The binder, an antibody Fv, covered a patch of strands and loops on ribosomal protein uL14 from Nautilia profundicola, where valines and isoleucines lay among lysines.

Target: MIQPFTRLKVADNSGAKEIMCIKVLGGSKRRYASVGDIIVASVKKALPNGKIKKGQVVKAVIVRTKKEVQRENGSLIRFDDNAAVIIDAKKEPIGTRIFGPIAREVRYEGFQKITSLAPEVL

Starting design: VH: QVQLVQSGAEVKKPGASVKVSCKAFGYTFLDYAIHWVRQAPGQGLEWVGWIYPEEGITNYAQKFQGRVTMTRDTSISTAYMELSRLRSDDTAVYYCARLNDDVLYLDIWGQGTMVTVSS VL: DIQMTQSPSSVSASVGDRVTIACRASESVFGWLNWYQQRPGKAPQLLIYAADDLHSGVPSRFSGSGSGTDFTLTINSLQPEDFATYYCQQSGYLPYTFGGGTKLEIK

A model of the two together, with the target as the first chain:
Amino acid sequence: MIQPFTRLKVADNSGAKEIMCIKVLGGSKRRYASVGDIIVASVKKALPNGKIKKGQVVKAVIVRTKKEVQRENGSLIRFDDNAAVIIDAKKEPIGTRIFGPIAREVRYEGFQKITSLAPEVL
Amino acid sequence: QVQLVQSGAEVKKPGASVKVSCKAFGYTFLDYAIHWVRQAPGQGLEWVGWIYPEEGITNYAQKFQGRVTMTRDTSISTAYMELSRLRSDDTAVYYCARLNDDVLYLDIWGQGTMVTVSS
Amino acid sequence: DIQMTQSPSSVSASVGDRVTIACRASESVFGWLNWYQQRPGKAPQLLIYAADDLHSGVPSRFSGSGSGTDFTLTINSLQPEDFATYYCQQSGYLPYTFGGGTKLEIK
């Protein structure tokens, strides 16, 4: 589960490498986020010459979690890391490439462009 | 009540330095970046820079590189902007403002601090 | 840095008029574009965030539009309290930057 202070890998080519969750969006009193949810995060690592700077606040959608995600058929899926993709004000990816697999729940939450850019959707 | 309260007006001579304070009330100071924006008399808004209080990370507009230093004292929820080697065209109202990180806008502004540079 | 070009620099209009103010970014800001109103002697106040969303308490006669690099603030049916200076500001990249402002004056 993703919560404030959770660190996530950035799974795109935006120039940010690592972010830390500040806030979980999607309703009042929401305490945890999972795949397909949007978070507010601060950039903790970034490419030295990129436009995105360390300390910058961004919005991101979670694409992988280490915590298991239960599906309707009762099966479980989990990933080796916690990862997110940085999005714009219209909830579209700001990068042009997505690195690694992403959870299919991302598509179900309305992020079809992110899933179309991913090498694999599980 | 959420607010930012700035230090009072300053009158300085060319070549001096000024340090403006910005004290936060009613919210968790470490969680939000503080931006500094200035406005010369009769002119538009000019971004000076920002500080993220948690780590003290700063970013300055190129125009101010080498002359501005932004700091904070987390124990008293206060941000500071120091501008050195003042010249007459630094005369302006200096605002601090908090970034609302939900939607990335400057939601809370201090009242402004007039800095006058004259010989 | 992202340059924000705002036009016109001033406009003279009457109560009841419709006014449109343009803002152009030197490169895409991904819709992270805000509009502020500043009355004389006061700090700026937010009107529009994320290009087209009204801040709480802002009258519906204000609207924003645009994407990528080109953005517009529209004020329908001007009121006496709308005579102020308006600034666009991008929050897509650091450093955050402002347009040069548009002073809206009564005719």
């Amino acid at each position: 589960m993703i919560q404030p202070f959770t660190r996530l890998k950035v799974a795109d080519n935006s120039g940010a490498k690592e972010i830390m969750c500040i806030k979980v969006l999607g309703g009042s009193k929401r305490r945890y986020a999972s795949v397909g949810d949007i978070i507010v995060a601060s950039v903790k690592k970034a490419l030295p010459n990129g436009k995105i700077k360390k300390g910058q606040v961004v919005k991101a959608v979670i694409v992988r979690t280490k915590k298991e995600v239960q599906r309707e058929n009762g099966s479980l899926i989990r990933f080796d890391d916690n990862a997110a993709v940085i999005i714009d004000a219209k909830k579209e990816p700001i990068g042009t490439r997505i690195f690694g697999p992403i959870a299919r729940e991302v598509r179900y939450e309305g992020f079809q462009k992110i899933t179309s850019l991913a090498p694999e959707v599980l | 009540q959420v607010q930012l309260v700035q230090s009072g007006a300053e009158v300085k001579k060319p070549g001096a330095s000024v340090k403006v304070s910005c004290k936060a009330f009613g919210y968790t100071f470490l969680d939000y970046a503080i931006h500094w924006v200035r406005q010369a008399p009769g002119q538009g808004l000019e971004w000076v820079g920002w500080i993220y209080p948690e780590e003290g990370i700063t970013n300055y507009a190129q125009k101010f590189q080498g002359r501005v230093t932004m700091t904070r004292d987390t124990s008293i929820s206060t941000a500071y902007m120091e501008l050195s080697r003042l010249r007459s065209d630094d005369t302006a109202v200096y605002y601090c403002a908090r970034l609302n990180d939900d939607v990335l806008y400057l939601d809370i502004w201090g009242q402004g601090t007039m800095v006058t540079v004259s010989s | 840095d992202i340059q924000m070009t705002q036009s016109p620099s001033s406009v003279s209009a009457s109560v009841g008029d419709r006014v449109t103010i343009a803002c152009r970014a030197s490169e895409s800001v991904f819709g992270w574009l805000n509009w502020y109103q500043q009355r004389p002697g006061k700090a700026p106040q937010l009107l529009i965030y994320a290009a087209d969303d009204l801040h709480s308490g802002v009258p519906s006669r204000f609207s924003g539009s645009g994407s990528g690099t080109d953005f517009t603030l529209t004020i329908n049916s001007l009121q006496p309290e709308d005579f102020a200076t308006y600034y666009c500001q991008q929050s897509g990249y650091l450093p955050y930057t402002f347009g040069g402002g548009t002073k809206l004056e009564i005719k």

Numbering ran sequentially along each chain, and residues without a VH or VL label belong to the target. All structures and binding outcomes were computed predictions, not measurements.

## Variant 1

VL F30Y, W32Y and Y93N were combined. VL Phe30 had contacted Asp88, Ala89 and Ile94; VL Trp32, Lys59, Asp88 and Ala89; and VL Tyr93, Lys51. Judged against the start, the set conferred improved predicted binding and became the template for further mutations.

VL Tyr30 also reached Ile52, VL Tyr32 hydrogen-bonded to the backbone of Ile87 and Asp88, and VL Asn93 lay against Gln56. Pairing a hydroxyl with exposed backbone plausibly contributed.

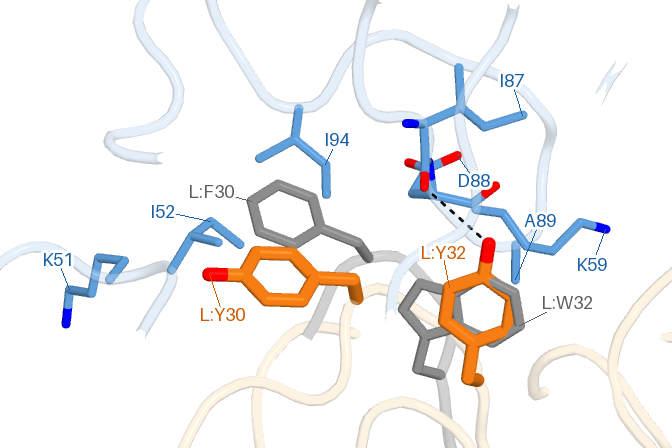
VL F30Y and W32Y near Ile52, Ile87 and Asp88, with old side chains gray, new ones orange and target residues blue. In every panel, a dashed line is a polar contact in that particular model; only those that persist from model to model count as bonds in the text.

## Variant 2

VH I57L and L104F replaced residues touching Phe5 and Lys59, respectively. Placed in the template, they shifted modelled binding favorably and were kept.

VH Leu57 stayed on Phe5, while VH Phe104 spanned Val40, Val58 and Lys59. The ring probably covered these strands more fully, although neither mutation was isolated.

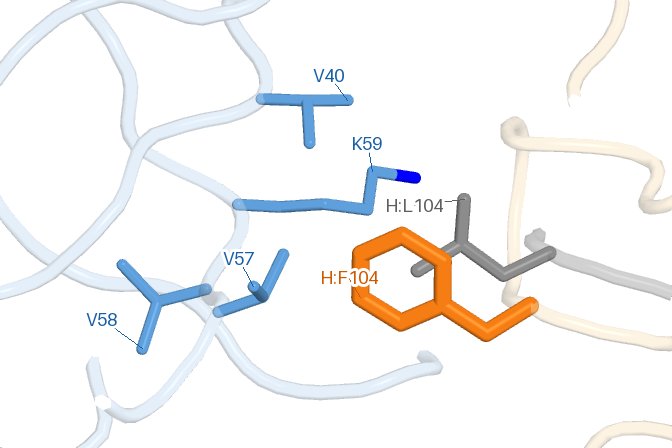
VH L104F beside Val40, Val57, Val58 and Lys59.

## Variant 3

VH E54D shortened a glutamate salt-bridged to Arg31. The binder bearing it was predicted to stick about as well as the template, which was retained.

VH Asp54 held no stable contact, suggesting that the bridge was dispensable or offset by new packing nearby.

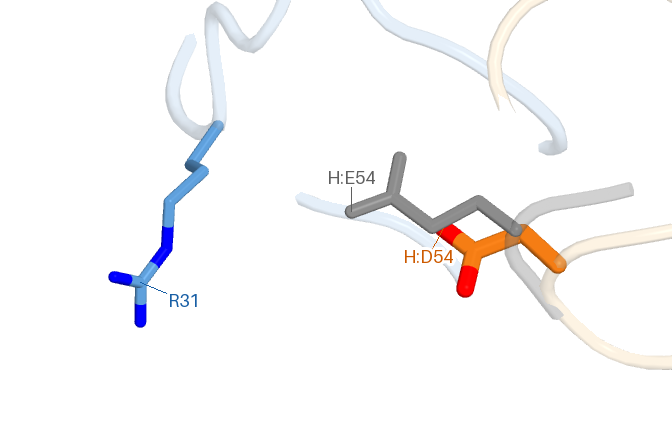
VH E54D beside Arg31.

## Variant 4

VH E54W and D101Q accompanied VL Y30T. VH Glu54 had paired with Arg31, and VH Asp101 with Lys23, while the VL Tyr30 ring lay on Ile52 and Ile94. Relative to the template, the set greatly diminished predicted binding and was dropped.

The pose shifted. VH Trp54 met Phe5 and Met20, VH Gln101 only grazed the target, and VL Thr30 kept just its backbone bond to Ala89. Lost charge pairing and loop packing may both have mattered.

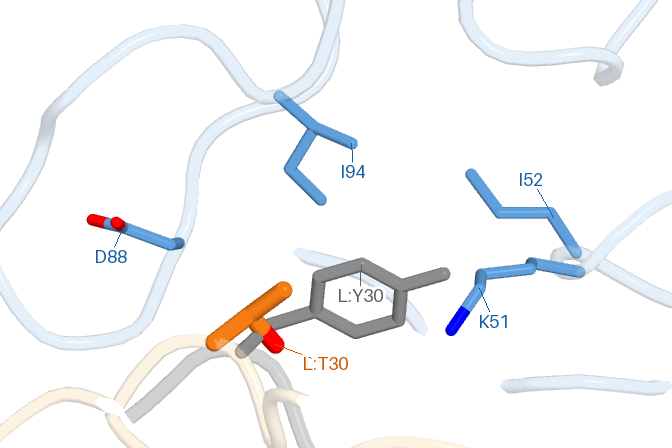
VL Y30T near Lys51, Ile52, Asp88 and Ile94.

## Variant 5

VL G92N added a side chain where glycine had brushed Gln56 and Val57. In the template, it shifted computed binding unfavorably and was discarded.

VL Asn92 gained a backbone hydrogen bond with Gln56, but VL Leu94 lost its own, along with its Val57 contact. The added bulk may have displaced the loop.

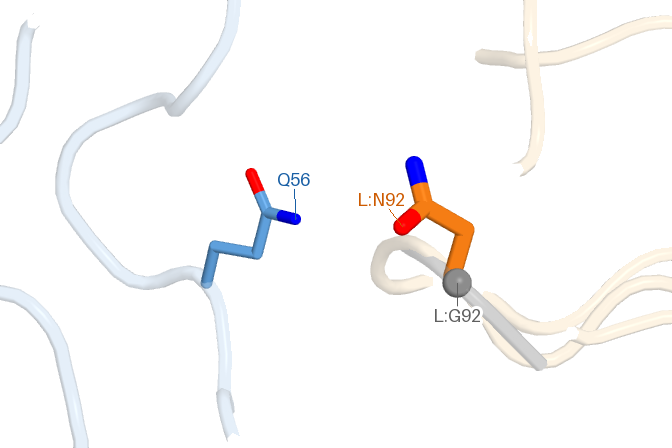
VL G92N beside Gln56.

## Variant 6

VH D31E was paired with VL Y32W. VH Asp31 had hydrogen-bonded to Lys23 and Ser28, and VL Tyr32 to the backbone of Ile87 and Asp88. This binder was predicted to stick worse than the template and was set aside.

VH Glu31 lost Ser28, and VL Trp32 packed without the tyrosine's hydrogen bonds. Either loss could have been responsible.

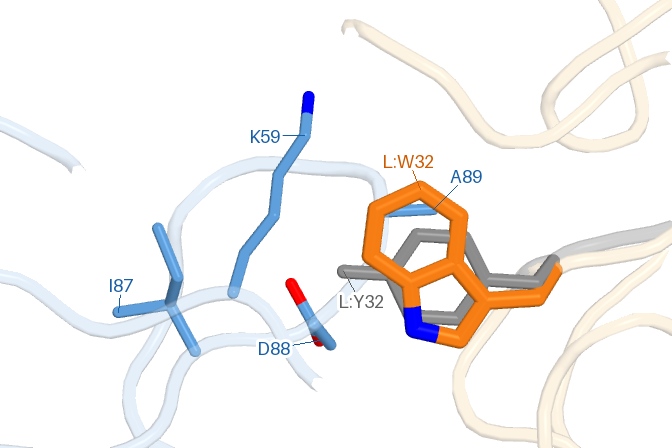
VL Y32W near Lys59, Ile87, Asp88 and Ala89.

## Variant 7

VH D31L and F104Q joined VL L94V. The original residues had contacted, in order, Lys23 and Ser28; Val40, Val58 and Lys59; and Gln56 and Val57. Judged against the template, the trio conferred diminished predicted binding and was not kept.

VH Leu31 still reached both partners, but VH Gln104 and VL Val94 only skimmed the surface, pointing to lost nonpolar packing on the strands.

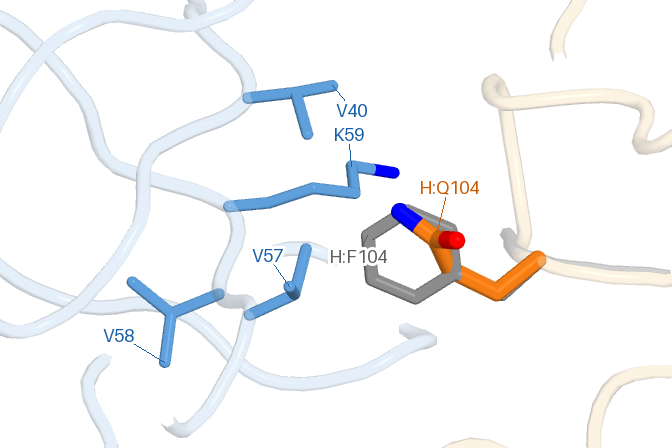
VH F104Q beside Val40, Val57, Val58 and Lys59.

## Variant 8

VH Y52R, E55M and F104S came together. VH Tyr52 had rested on Ile22 and Lys23, VH Glu55 on Pro4 and Phe5, and VH Phe104 on Val40, Val58 and Lys59. The mutations gave the template a slight favorable shift in modelled binding and were carried forward.

VH Arg52 kept Ile22, VH Met55 kept Phe5, and VH Ser104 hydrogen-bonded to Lys59. These sparser contacts did not explain the gain.

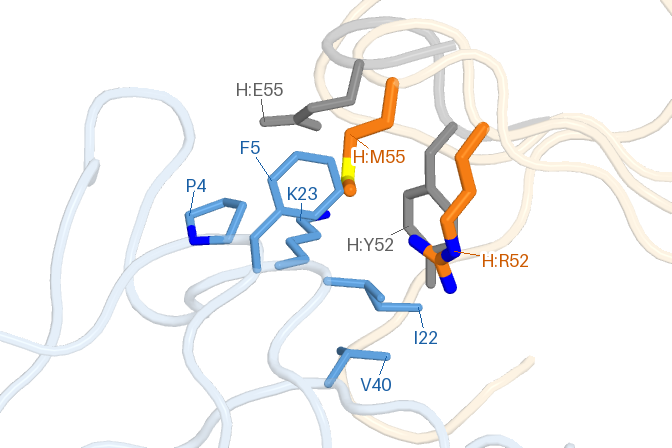
VH Y52R and E55M near Pro4, Phe5, Ile22 and Lys23.

## Variant 9

VH S104F put phenylalanine back where serine had bonded to Lys59. The resulting binder was predicted to stick better than the template and replaced it.

The ring covered Val40, Val57, Val58 and Lys59, and a backbone bond with Lys59 passed from VH Asp101 to VH Asp102. Burying valines apparently outweighed serine's hydrogen bond. By inference, the previous gain had come from VH Y52R, E55M or both.

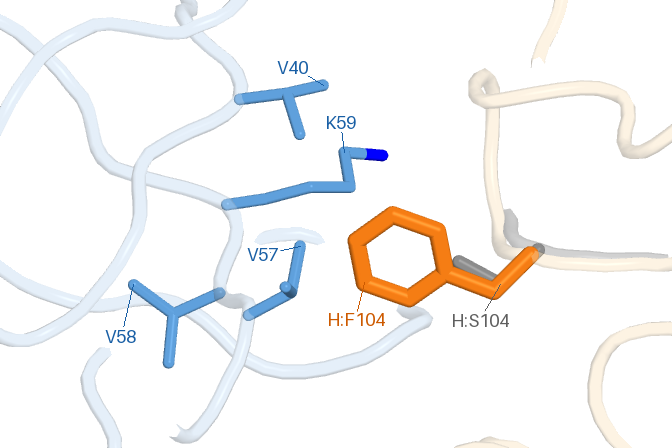
VH S104F beside Val40, Val57, Val58 and Lys59.

## Variant 10

VH F104Y and VL Y32D altered the ring on the valine patch and the tyrosine bonded to Ile87 and Asp88. Compared with the template, the pair sharply diminished predicted binding and was dropped.

No reliable pose emerged, so contacts could not explain this. A hydroxyl among valines or a carboxylate near Asp88 could each have been costly.

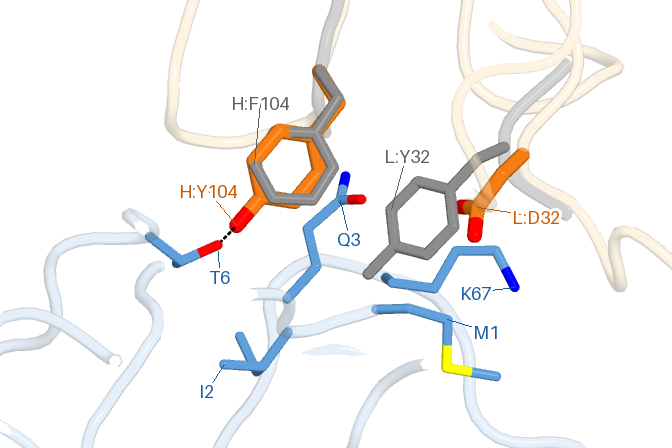
VH F104Y and VL Y32D, with the old binder laid onto the new pose, near Met1, Ile2, Gln3, Thr6 and Lys67.

## Variant 11

VH W50I, D102W and F104E were combined. VH Trp50 had touched Val57, VH Asp102 had a backbone bond with Lys59, and VH Phe104 had covered the valines. Placed in the template, they caused a large unfavorable shift in computed binding and were rejected.

VH Ile50 made no lasting contact, VH Trp102 met Leu25, Ile38 and Lys91, and VH Glu104 salt-bridged to Lys59. These gains probably could not repay the packing lost on the valines and Ile22.

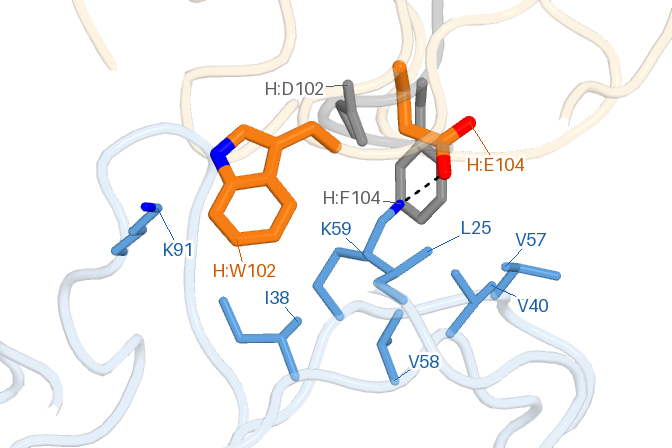
VH F104E and D102W near Leu25, Val40, Lys59 and Lys91.

## Variant 12

VH M55H and D102Y accompanied VL Y30N. VH Met55 had contacted Pro4, Phe5 and Ile22; VH Asp102, Lys59; and VL Tyr30, Asp88, Ala89 and Ile94. This binder was expected to stick about as well as the template, which stayed in place.

VH His55 kept only Phe5 and VL Asn30 lost Asp88, while VH Tyr102 added Lys91, perhaps compensating. The backbone bonds with Lys59 and Ala89 survived.

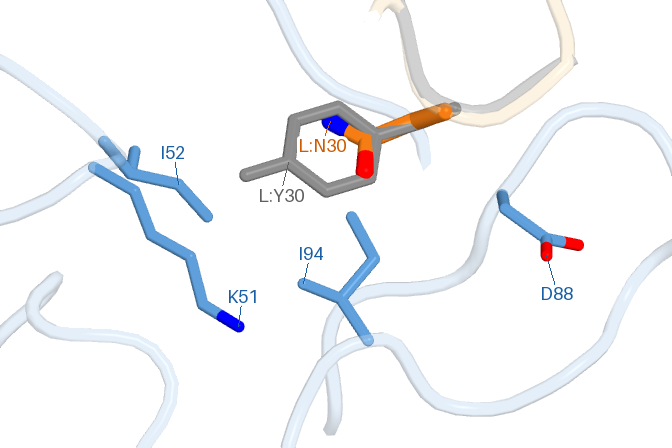
VL Y30N near Lys51, Ile52, Asp88 and Ile94.

## Variant 13

VH V103A trimmed a valine resting on Ala89. Judged against the template, it conferred slightly improved predicted binding and was adopted.

VH Ala103 merely brushed Lys59. The contacts offered no clear reason, though a smaller residue may have eased crowding.

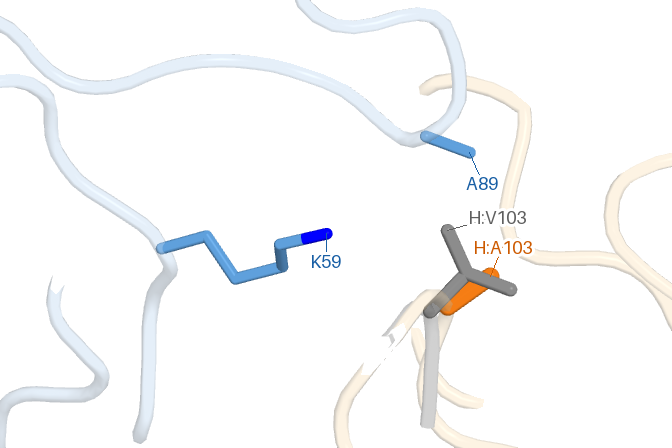
VH V103A near Lys59 and Ala89.

## Variant 14

VL Y32W, now alone, replaced the tyrosine bonded to the backbone of Ile87 and Asp88. In the template, it shifted predicted binding unfavorably and was not kept.

VL Trp32 lay against Lys59, Asp88 and Ala89 without those bonds, and VL Ala50 and VL Asp53 lost hold of Lys90. This supported a role for the tyrosine hydroxyl.

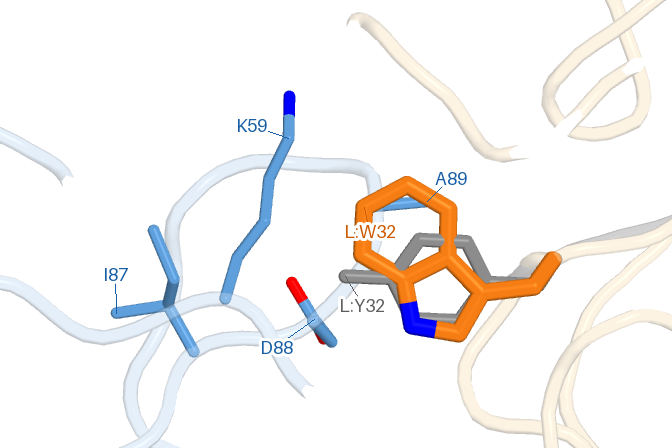
VL Y32W beside Lys59, Ile87, Asp88 and Ala89.

## What the predictions favored

Variant 13 was the best overall, with far better predicted binding than the start. It carried VH Y52R, E55M, I57L, V103A and L104F, and VL F30Y, W32Y and Y93N.

Final design: VH: QVQLVQSGAEVKKPGASVKVSCKAFGYTFLDYAIHWVRQAPGQGLEWVGWIRPEMGLTNYAQKFQGRVTMTRDTSISTAYMELSRLRSDDTAVYYCARLNDDAFYLDIWGQGTMVTVSS VL: DIQMTQSPSSVSASVGDRVTIACRASESVYGYLNWYQQRPGKAPQLLIYAADDLHSGVPSRFSGSGSGTDFTLTINSLQPEDFATYYCQQSGNLPYTFGGGTKLEIK

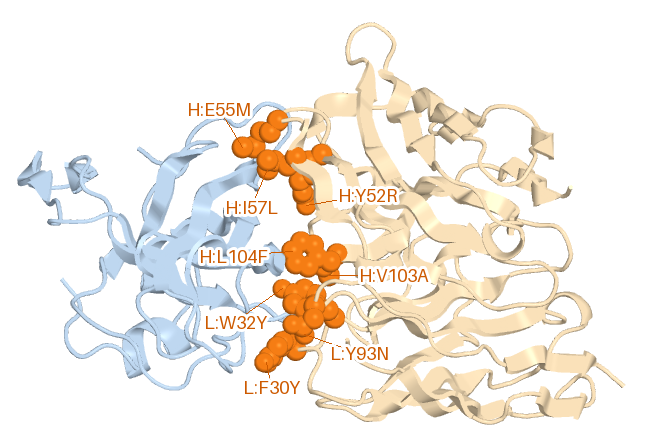
The final complex, with the target pale blue, the binder pale orange and side chains that differ from the start as orange spheres.

The predictions most clearly favored phenylalanine at VH 104, covering Val40, Val57, Val58 and Lys59, and tyrosine at VL 32, bonded to the backbone of Ile87 and Asp88. Single mutations also supported glycine at VL 92 and, slightly, alanine at VH 103.

Evidence from combined mutations, which was less direct, favored VH Arg52 and VH Met55 over the surface around Ile22 and Phe5, and an acidic VH Asp101 opposite Lys23. VL Asp52 and VL Asp53 paired with Lys90 but were never varied. VH 54, VH 102 and VL 30 tolerated some substitution.

The predictions argued against tryptophan at VL 32, asparagine at VL 92 and polar or charged residues at VH 104, where a new hydrogen bond or salt bridge appeared a poor trade for nonpolar packing.